Substitutions in a minibinder against a bacterial HEPN domain-containing protein

We begin with a helical minibinder of 64 residues, which lays its first two helices across a mostly helical face of the target, a bacterial HEPN domain-containing protein. Every structure and outcome here is a computed prediction, and none comes from an assay.

The target sequence: MTKIDVIKRWKESGRKNFDVARDMMKLGHYDWALFMGQLALEKLLKGLVVKRTGKLPPPVHNLVQLAKAARLSFDTNKTANLTTITRFHIVARYDDVKYEFYKEATESYAEKWVKIIEEYFVWIQKLY

The starting design: DEDDEEEEKKFKGAAKRLLENAKDFGEEELKDAVSFLKRMADERAGNPAIVKIILDAIKELESQ

Folding the sequences together gives this model.
């Protein structure tokens, strides 16, 4: 698989994750929507790491670390938001942490953060 | 009840889209998806039809 094919697969995978995130918002699965939104940004950033550096992306979920690996410049507000969105990667955690996140992920909480995720998805896409 | 049938249809559609999306998942992402679906089945334990839809999706993911 070529470098161009790898970059396209990361980018398309991120788009598919974000499509599922919007579906989950419509179905009322707000924690799932936030999780899929985090995955969308993660995949998009991993593809950008390959595009900008020619290297495999770090095998992590930390969006600040991935953005730095992709050689992005971003302010303290974006750093704070990426840090918060990183917390939405909940599926590899113990069940009690997942349940507490489920309770935290109210409709209004998810509406706020899915909007921020969408803005960042657009921002990162423009850097391709 | 018509409301229950509509909700089941929504879950069935979402499960289909997730399964199609999961064809692009790596091994870790497949494990994440299975774990999440197991929790969703627990959340819907009072609705056997929706639980069946979710458990069938888990079986399909695990057969990949």

On binder helix 1, K10 and F11 rest against target L27 and H29, L18 meets target W32, and R17 and D24 form salt bridges with target D23 and K16. On binder helix 2, F36 lies against target D31, W32 and F35, with binder D32 also touching F35. Binder E29 and R39 pair with target K43 and D31, while binder E43 and R44 reach target Y102 and H29.

1. Our first candidate carries D42K, in helix 2, and the predicted result is a gain in binding over the starting design. Neither the aspartate nor the lysine keeps a lasting contact with the target, and binder E28 loses its hydrogen bond to target H61. Making an acidic binder less negative may help, but the contacts do not explain the gain. We carry D42K forward.

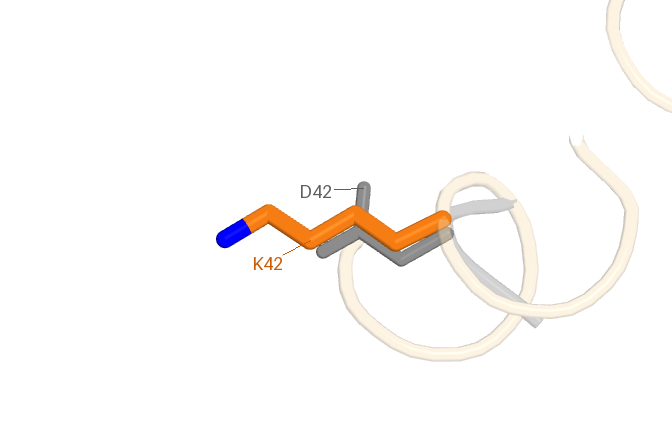
D42K, with the old binder laid onto the new pose, the old side chain gray and the new one orange; target residues, blue in close-ups, are too distant to appear here. Only one of the repeated predictions is pictured each time, with dashes for its possible hydrogen bonds; a bond that most other predictions lack is treated as absent in the text.

2. Next comes E43K, one position along, and the predicted change in binding is a large decrease. In the best design so far, the glutamate hydrogen-bonds to target H29 and Y102 and leans on the tyrosine. With lysine, the binder cannot be placed reliably, so we have no new contacts to tell us why. We keep E43.

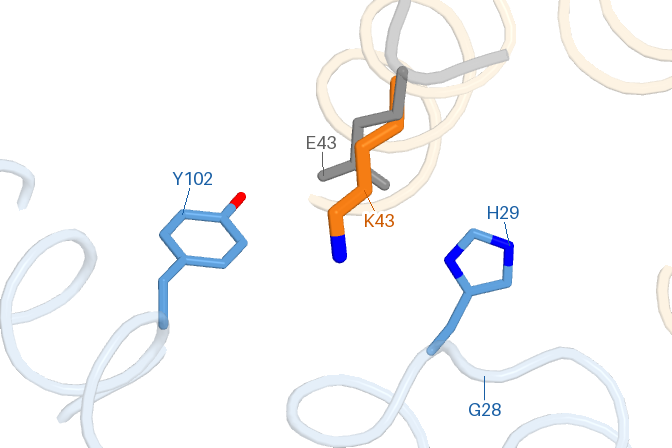
E43K, with target G28, H29 and Y102.

3. K10W, in helix 1, appears detrimental to predicted binding. The lysine only grazes target K26 and L27, whereas tryptophan presses against both and against target D23. The binder shifts, gaining hydrogen bonds to target S13 and N17 but losing salt bridges to target R93 and K43, along with the contact between binder D32 and target F35. Making room for the large ring may cost more than it returns. K10 stays.

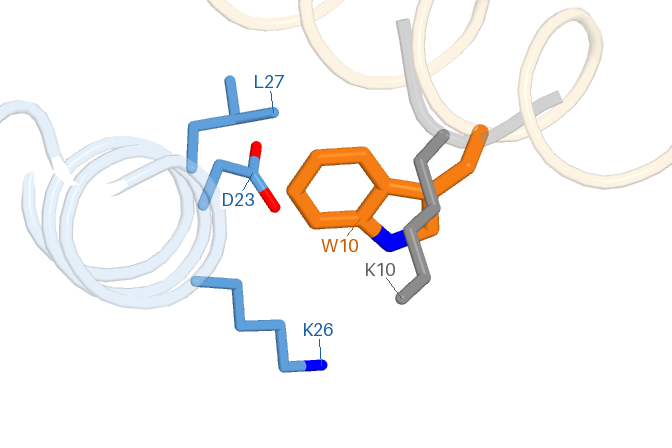
K10W, with target D23, K26 and L27, the old binder laid onto the new pose.

4. With F25V and E28D together, predicted recognition of the target is poorer than in the best design so far. In the loop after helix 1, binder F25 brushes target N17 and M36; the valine meets target W10 instead, and the binder moves. In helix 2, E28 has a salt bridge to target R93, while the shorter aspartate finds no steady partner. Lost reach is a plausible cause, but we cannot separate the substitutions, and neither is kept.

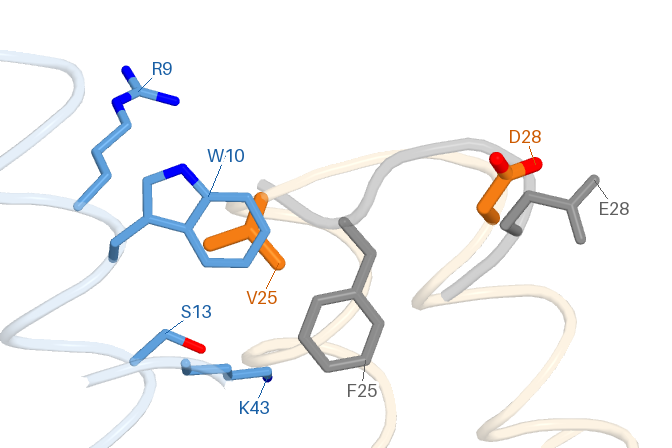
F25V and E28D, with target R9, W10, S13 and K43, the old binder laid onto the new pose.

5. Against the best design so far, F36M is predicted to make a poorer binder. This helix 2 phenylalanine sits against target W32 and F35. Methionine keeps W32 and touches target D31, but gives up F35. A flat, rigid ring probably suits these aromatic neighbours better than a flexible chain does. We keep F36.

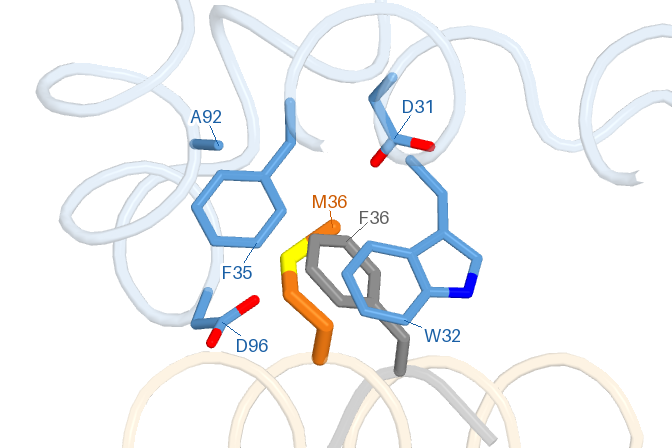
F36M, with target D31, W32, F35, A92 and D96.

6. Under R44I, at the end of helix 2, modelled binding is severely impaired. The arginine hydrogen-bonds to target H29 and to the backbone of target L27. An isoleucine side chain can do neither, and its branching is less favorable in a helix. No trustworthy pose emerges, however, so the cause stays uncertain. R44 remains.

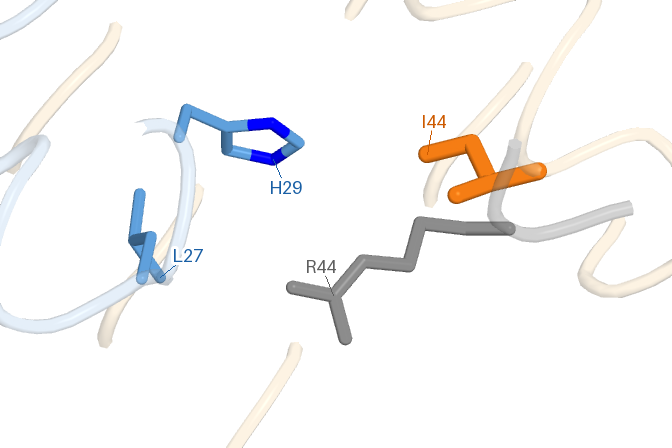
R44I, with target L27 and H29.

7. We now examine L37I, also in helix 2, and the computed result is a loss in binding relative to the best design so far. Leucine lies firmly against target W32, which isoleucine hardly reaches. The binder repositions, its D32 leaving target F35 and its E43 losing hydrogen bonds to target H29 and Y102. Since these side chains are the same size, the position of the branch seems to matter. We retain L37.

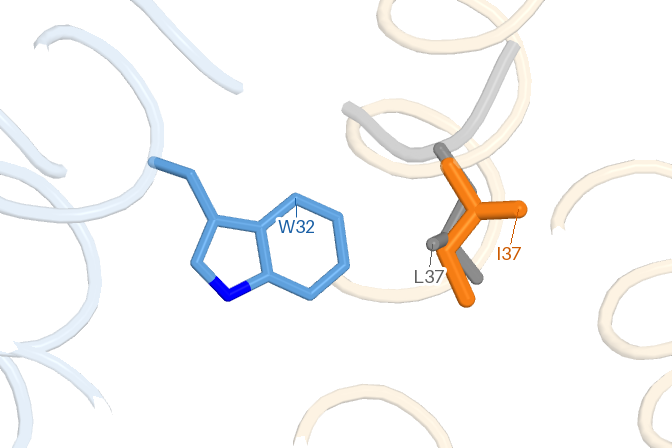
L37I, with target W32, the old binder laid onto the new pose.

8. For K10M with F11Y, neighbours in helix 1, the predicted change in binding is an increase. Methionine settles against target K26 and L27, which lysine only skims. Tyrosine keeps the phenylalanine's contact with L27 and adds packing and a hydrogen bond to target H29. Elsewhere, binder F36 gains target A92 and binder S35 bonds to target K98, while binder R44 loses its hydrogen bonds to L27 and H29. Either substitution could be responsible, and both go forward.

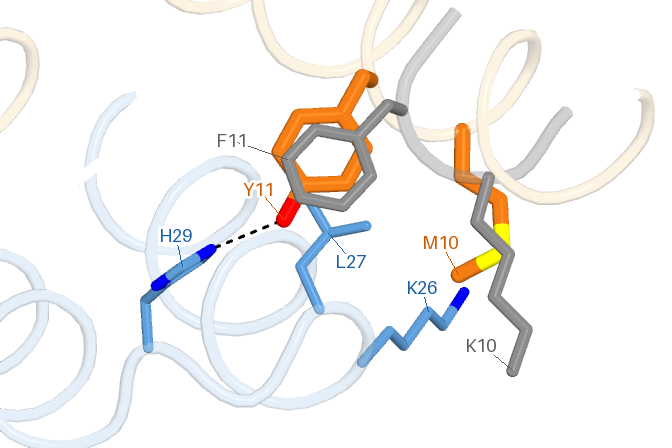
K10M and F11Y, with target K26, L27 and H29.

9. K59A, in helix 3, appears to be of little consequence for predicted binding. Neither side chain has a steady contact with the target, which probably explains the result, although binder R17 does regain its packing against target D23. The substitution is not kept.

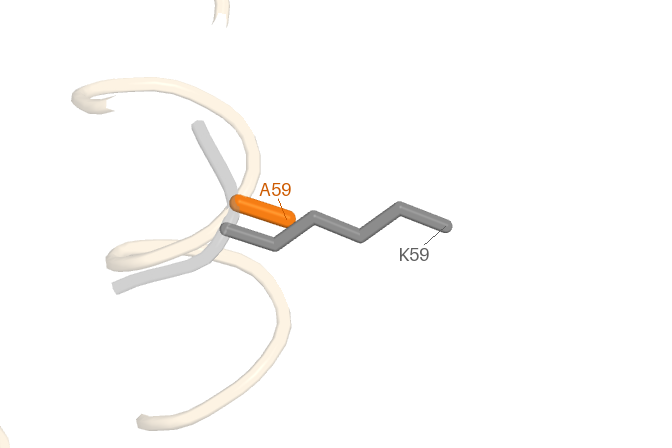
K59A, with no target residue near enough to draw.

10. In the D32I candidate, predicted recognition of the target is greatly improved over the best design so far. The helix 2 aspartate touches target F35 and R93 and forms a salt bridge with the arginine. Isoleucine gives up that bridge, keeps both neighbours and adds target A92. Binder F25 now rests on target M36, and binder E29 trades its bridge to target K43 for contact with target L39. The likely lesson is that a ring, an alanine and an arginine's aliphatic stem make a surface better served by a nonpolar partner. We adopt D32I.

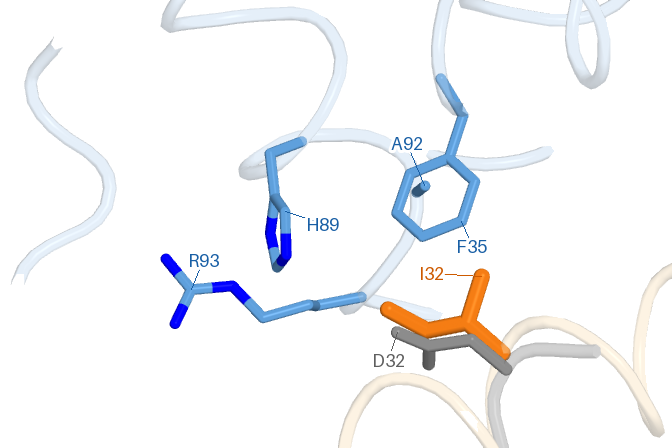
D32I, with target F35, H89, A92 and R93.

11. N21A, in helix 1, is predicted to make a better binder than the best design so far. Asparagine touches target K16 and N17 and hydrogen-bonds to N17. Alanine keeps only K16, while binder D24 gains a hydrogen bond to target S13. A small residue that favors helices may let this stretch sit more comfortably. N21A goes forward.

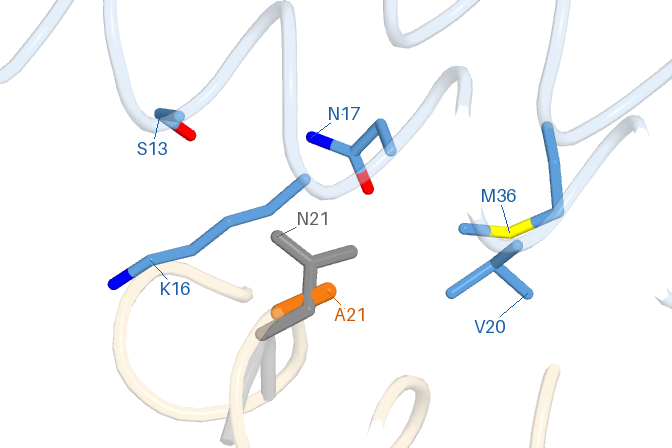
N21A, with target S13, K16, N17, V20 and M36.

12. Under E20D and E43R together, modelled binding is roughly preserved. In helix 1, aspartate maintains the glutamate's salt bridge to target K16. In helix 2, arginine lies against target Y102, replacing a hydrogen bond. Hydrogen bonds to target S13 and K98 disappear, as does the contact of binder R39 with Y102, without evident net cost. We keep neither substitution.

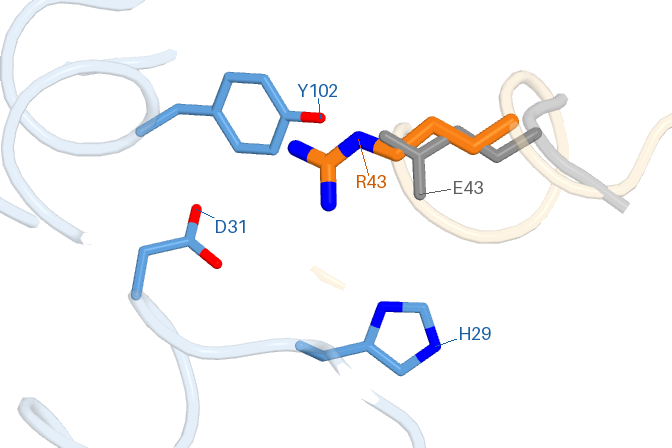
E43R in the paired candidate, with target H29, D31 and Y102.

13. We examine E43R alone, and the predicted result is near parity with the best design so far. Again, packing against target Y102 replaces the hydrogen bond. Positive charge alone is therefore an unlikely explanation for the E43K result, though that lysine was tried in an earlier design. E43 stays.

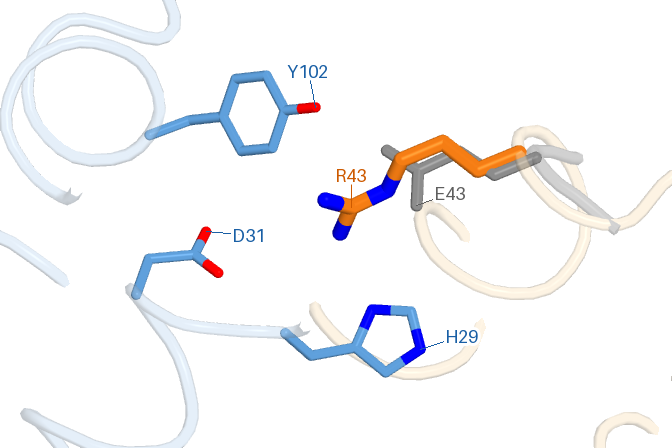
E43R alone, with target H29, D31 and Y102.

14. For E20D alone, the predicted change in binding is essentially none. The shorter acid still pairs with target K16 and now also rests against it, while binder D24 loses its bond to target S13. Either acid seems able to reach this flexible lysine. We stay with E20.

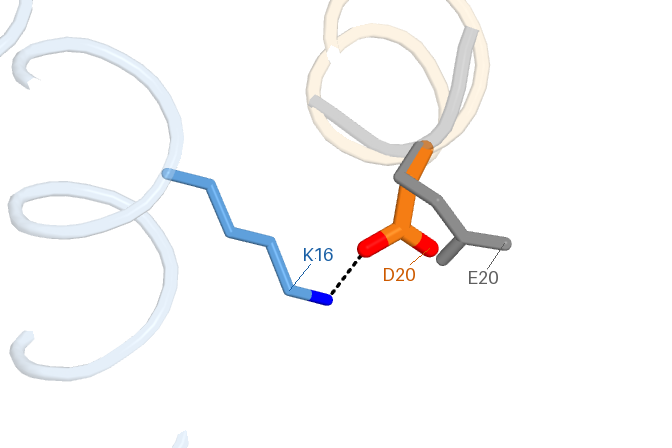
E20D, with target K16.

15. A15G, in helix 1, appears about neutral for computed binding. Neither residue holds a contact with the target. Glycine generally destabilizes helices, but no penalty shows in this comparison. We keep A15.

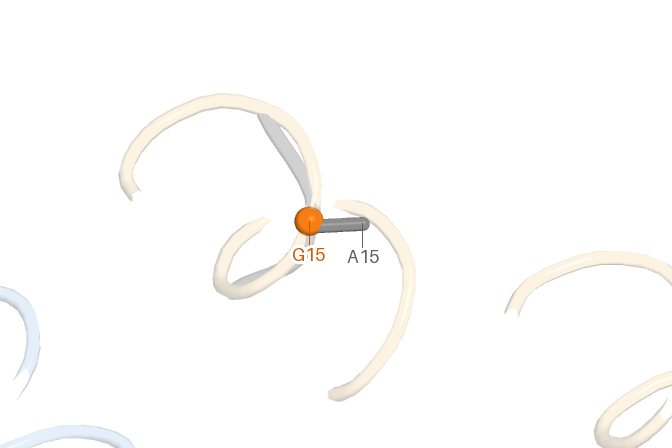
A15G, with no target residue near enough to draw.

16. In the E7L candidate, predicted recognition of the target is about equal to that of the best design so far. The glutamate, early in helix 1, has no steady target partner, and leucine just brushes target L27. Binder R44 recovers its hydrogen bond to the L27 backbone. These additions at the edge seem too small to matter, and E7 stays.

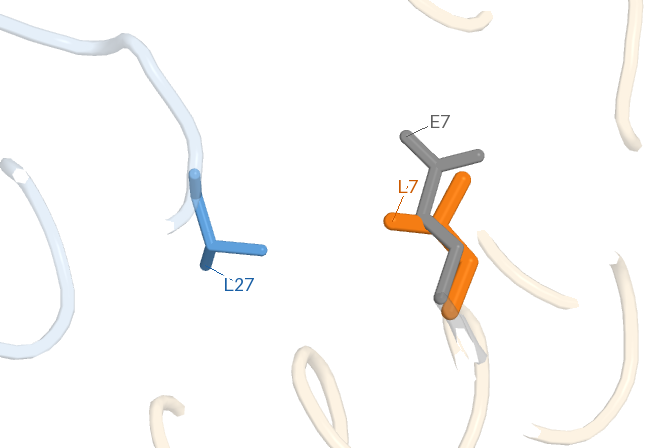
E7L, with target L27.

The best design overall is candidate 11, which carries K10M, F11Y, N21A, D32I and D42K. It is predicted to bind far better than the starting design, and its interface is modelled with confidence.

The final design: DEDDEEEEKMYKGAAKRLLEAAKDFGEEELKIAVSFLKRMAKERAGNPAIVKIILDAIKELESQ

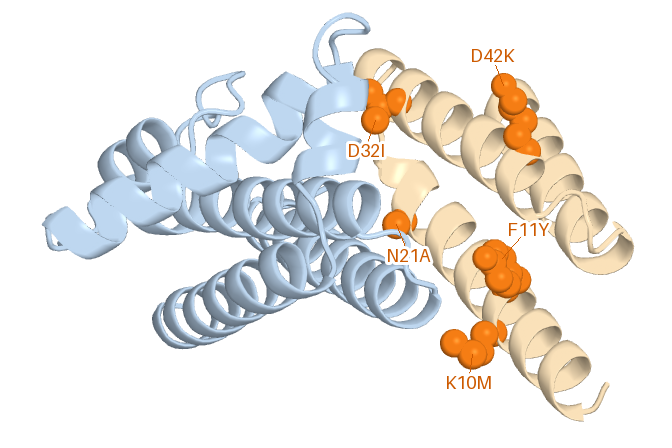
The whole final complex, with the target pale blue, the binder pale orange and the side chains that differ from the start as orange spheres.

So what does this target want? The predictions favor a nonpolar centre on binder helix 2: isoleucine at 32 against target F35, A92 and R93, phenylalanine at 36 against target W32 and F35, and leucine at 37 against W32. On helix 1, they favor methionine and tyrosine at 10 and 11, tested only as a pair, beside target K26, L27 and H29, and a small alanine at 21 beside target K16.

Around that centre, binder R17, E20, E28 and R39 pair with target D23, K16, R93 and D31, respectively, although neither arginine was varied. Binder position 20 accepts either acid, and position 43 accepts glutamate or arginine. The predictions argue against tryptophan at binder position 10, methionine at 36, isoleucine at 37 and F25V combined with E28D, and most strongly against lysine at 43 and isoleucine at 44.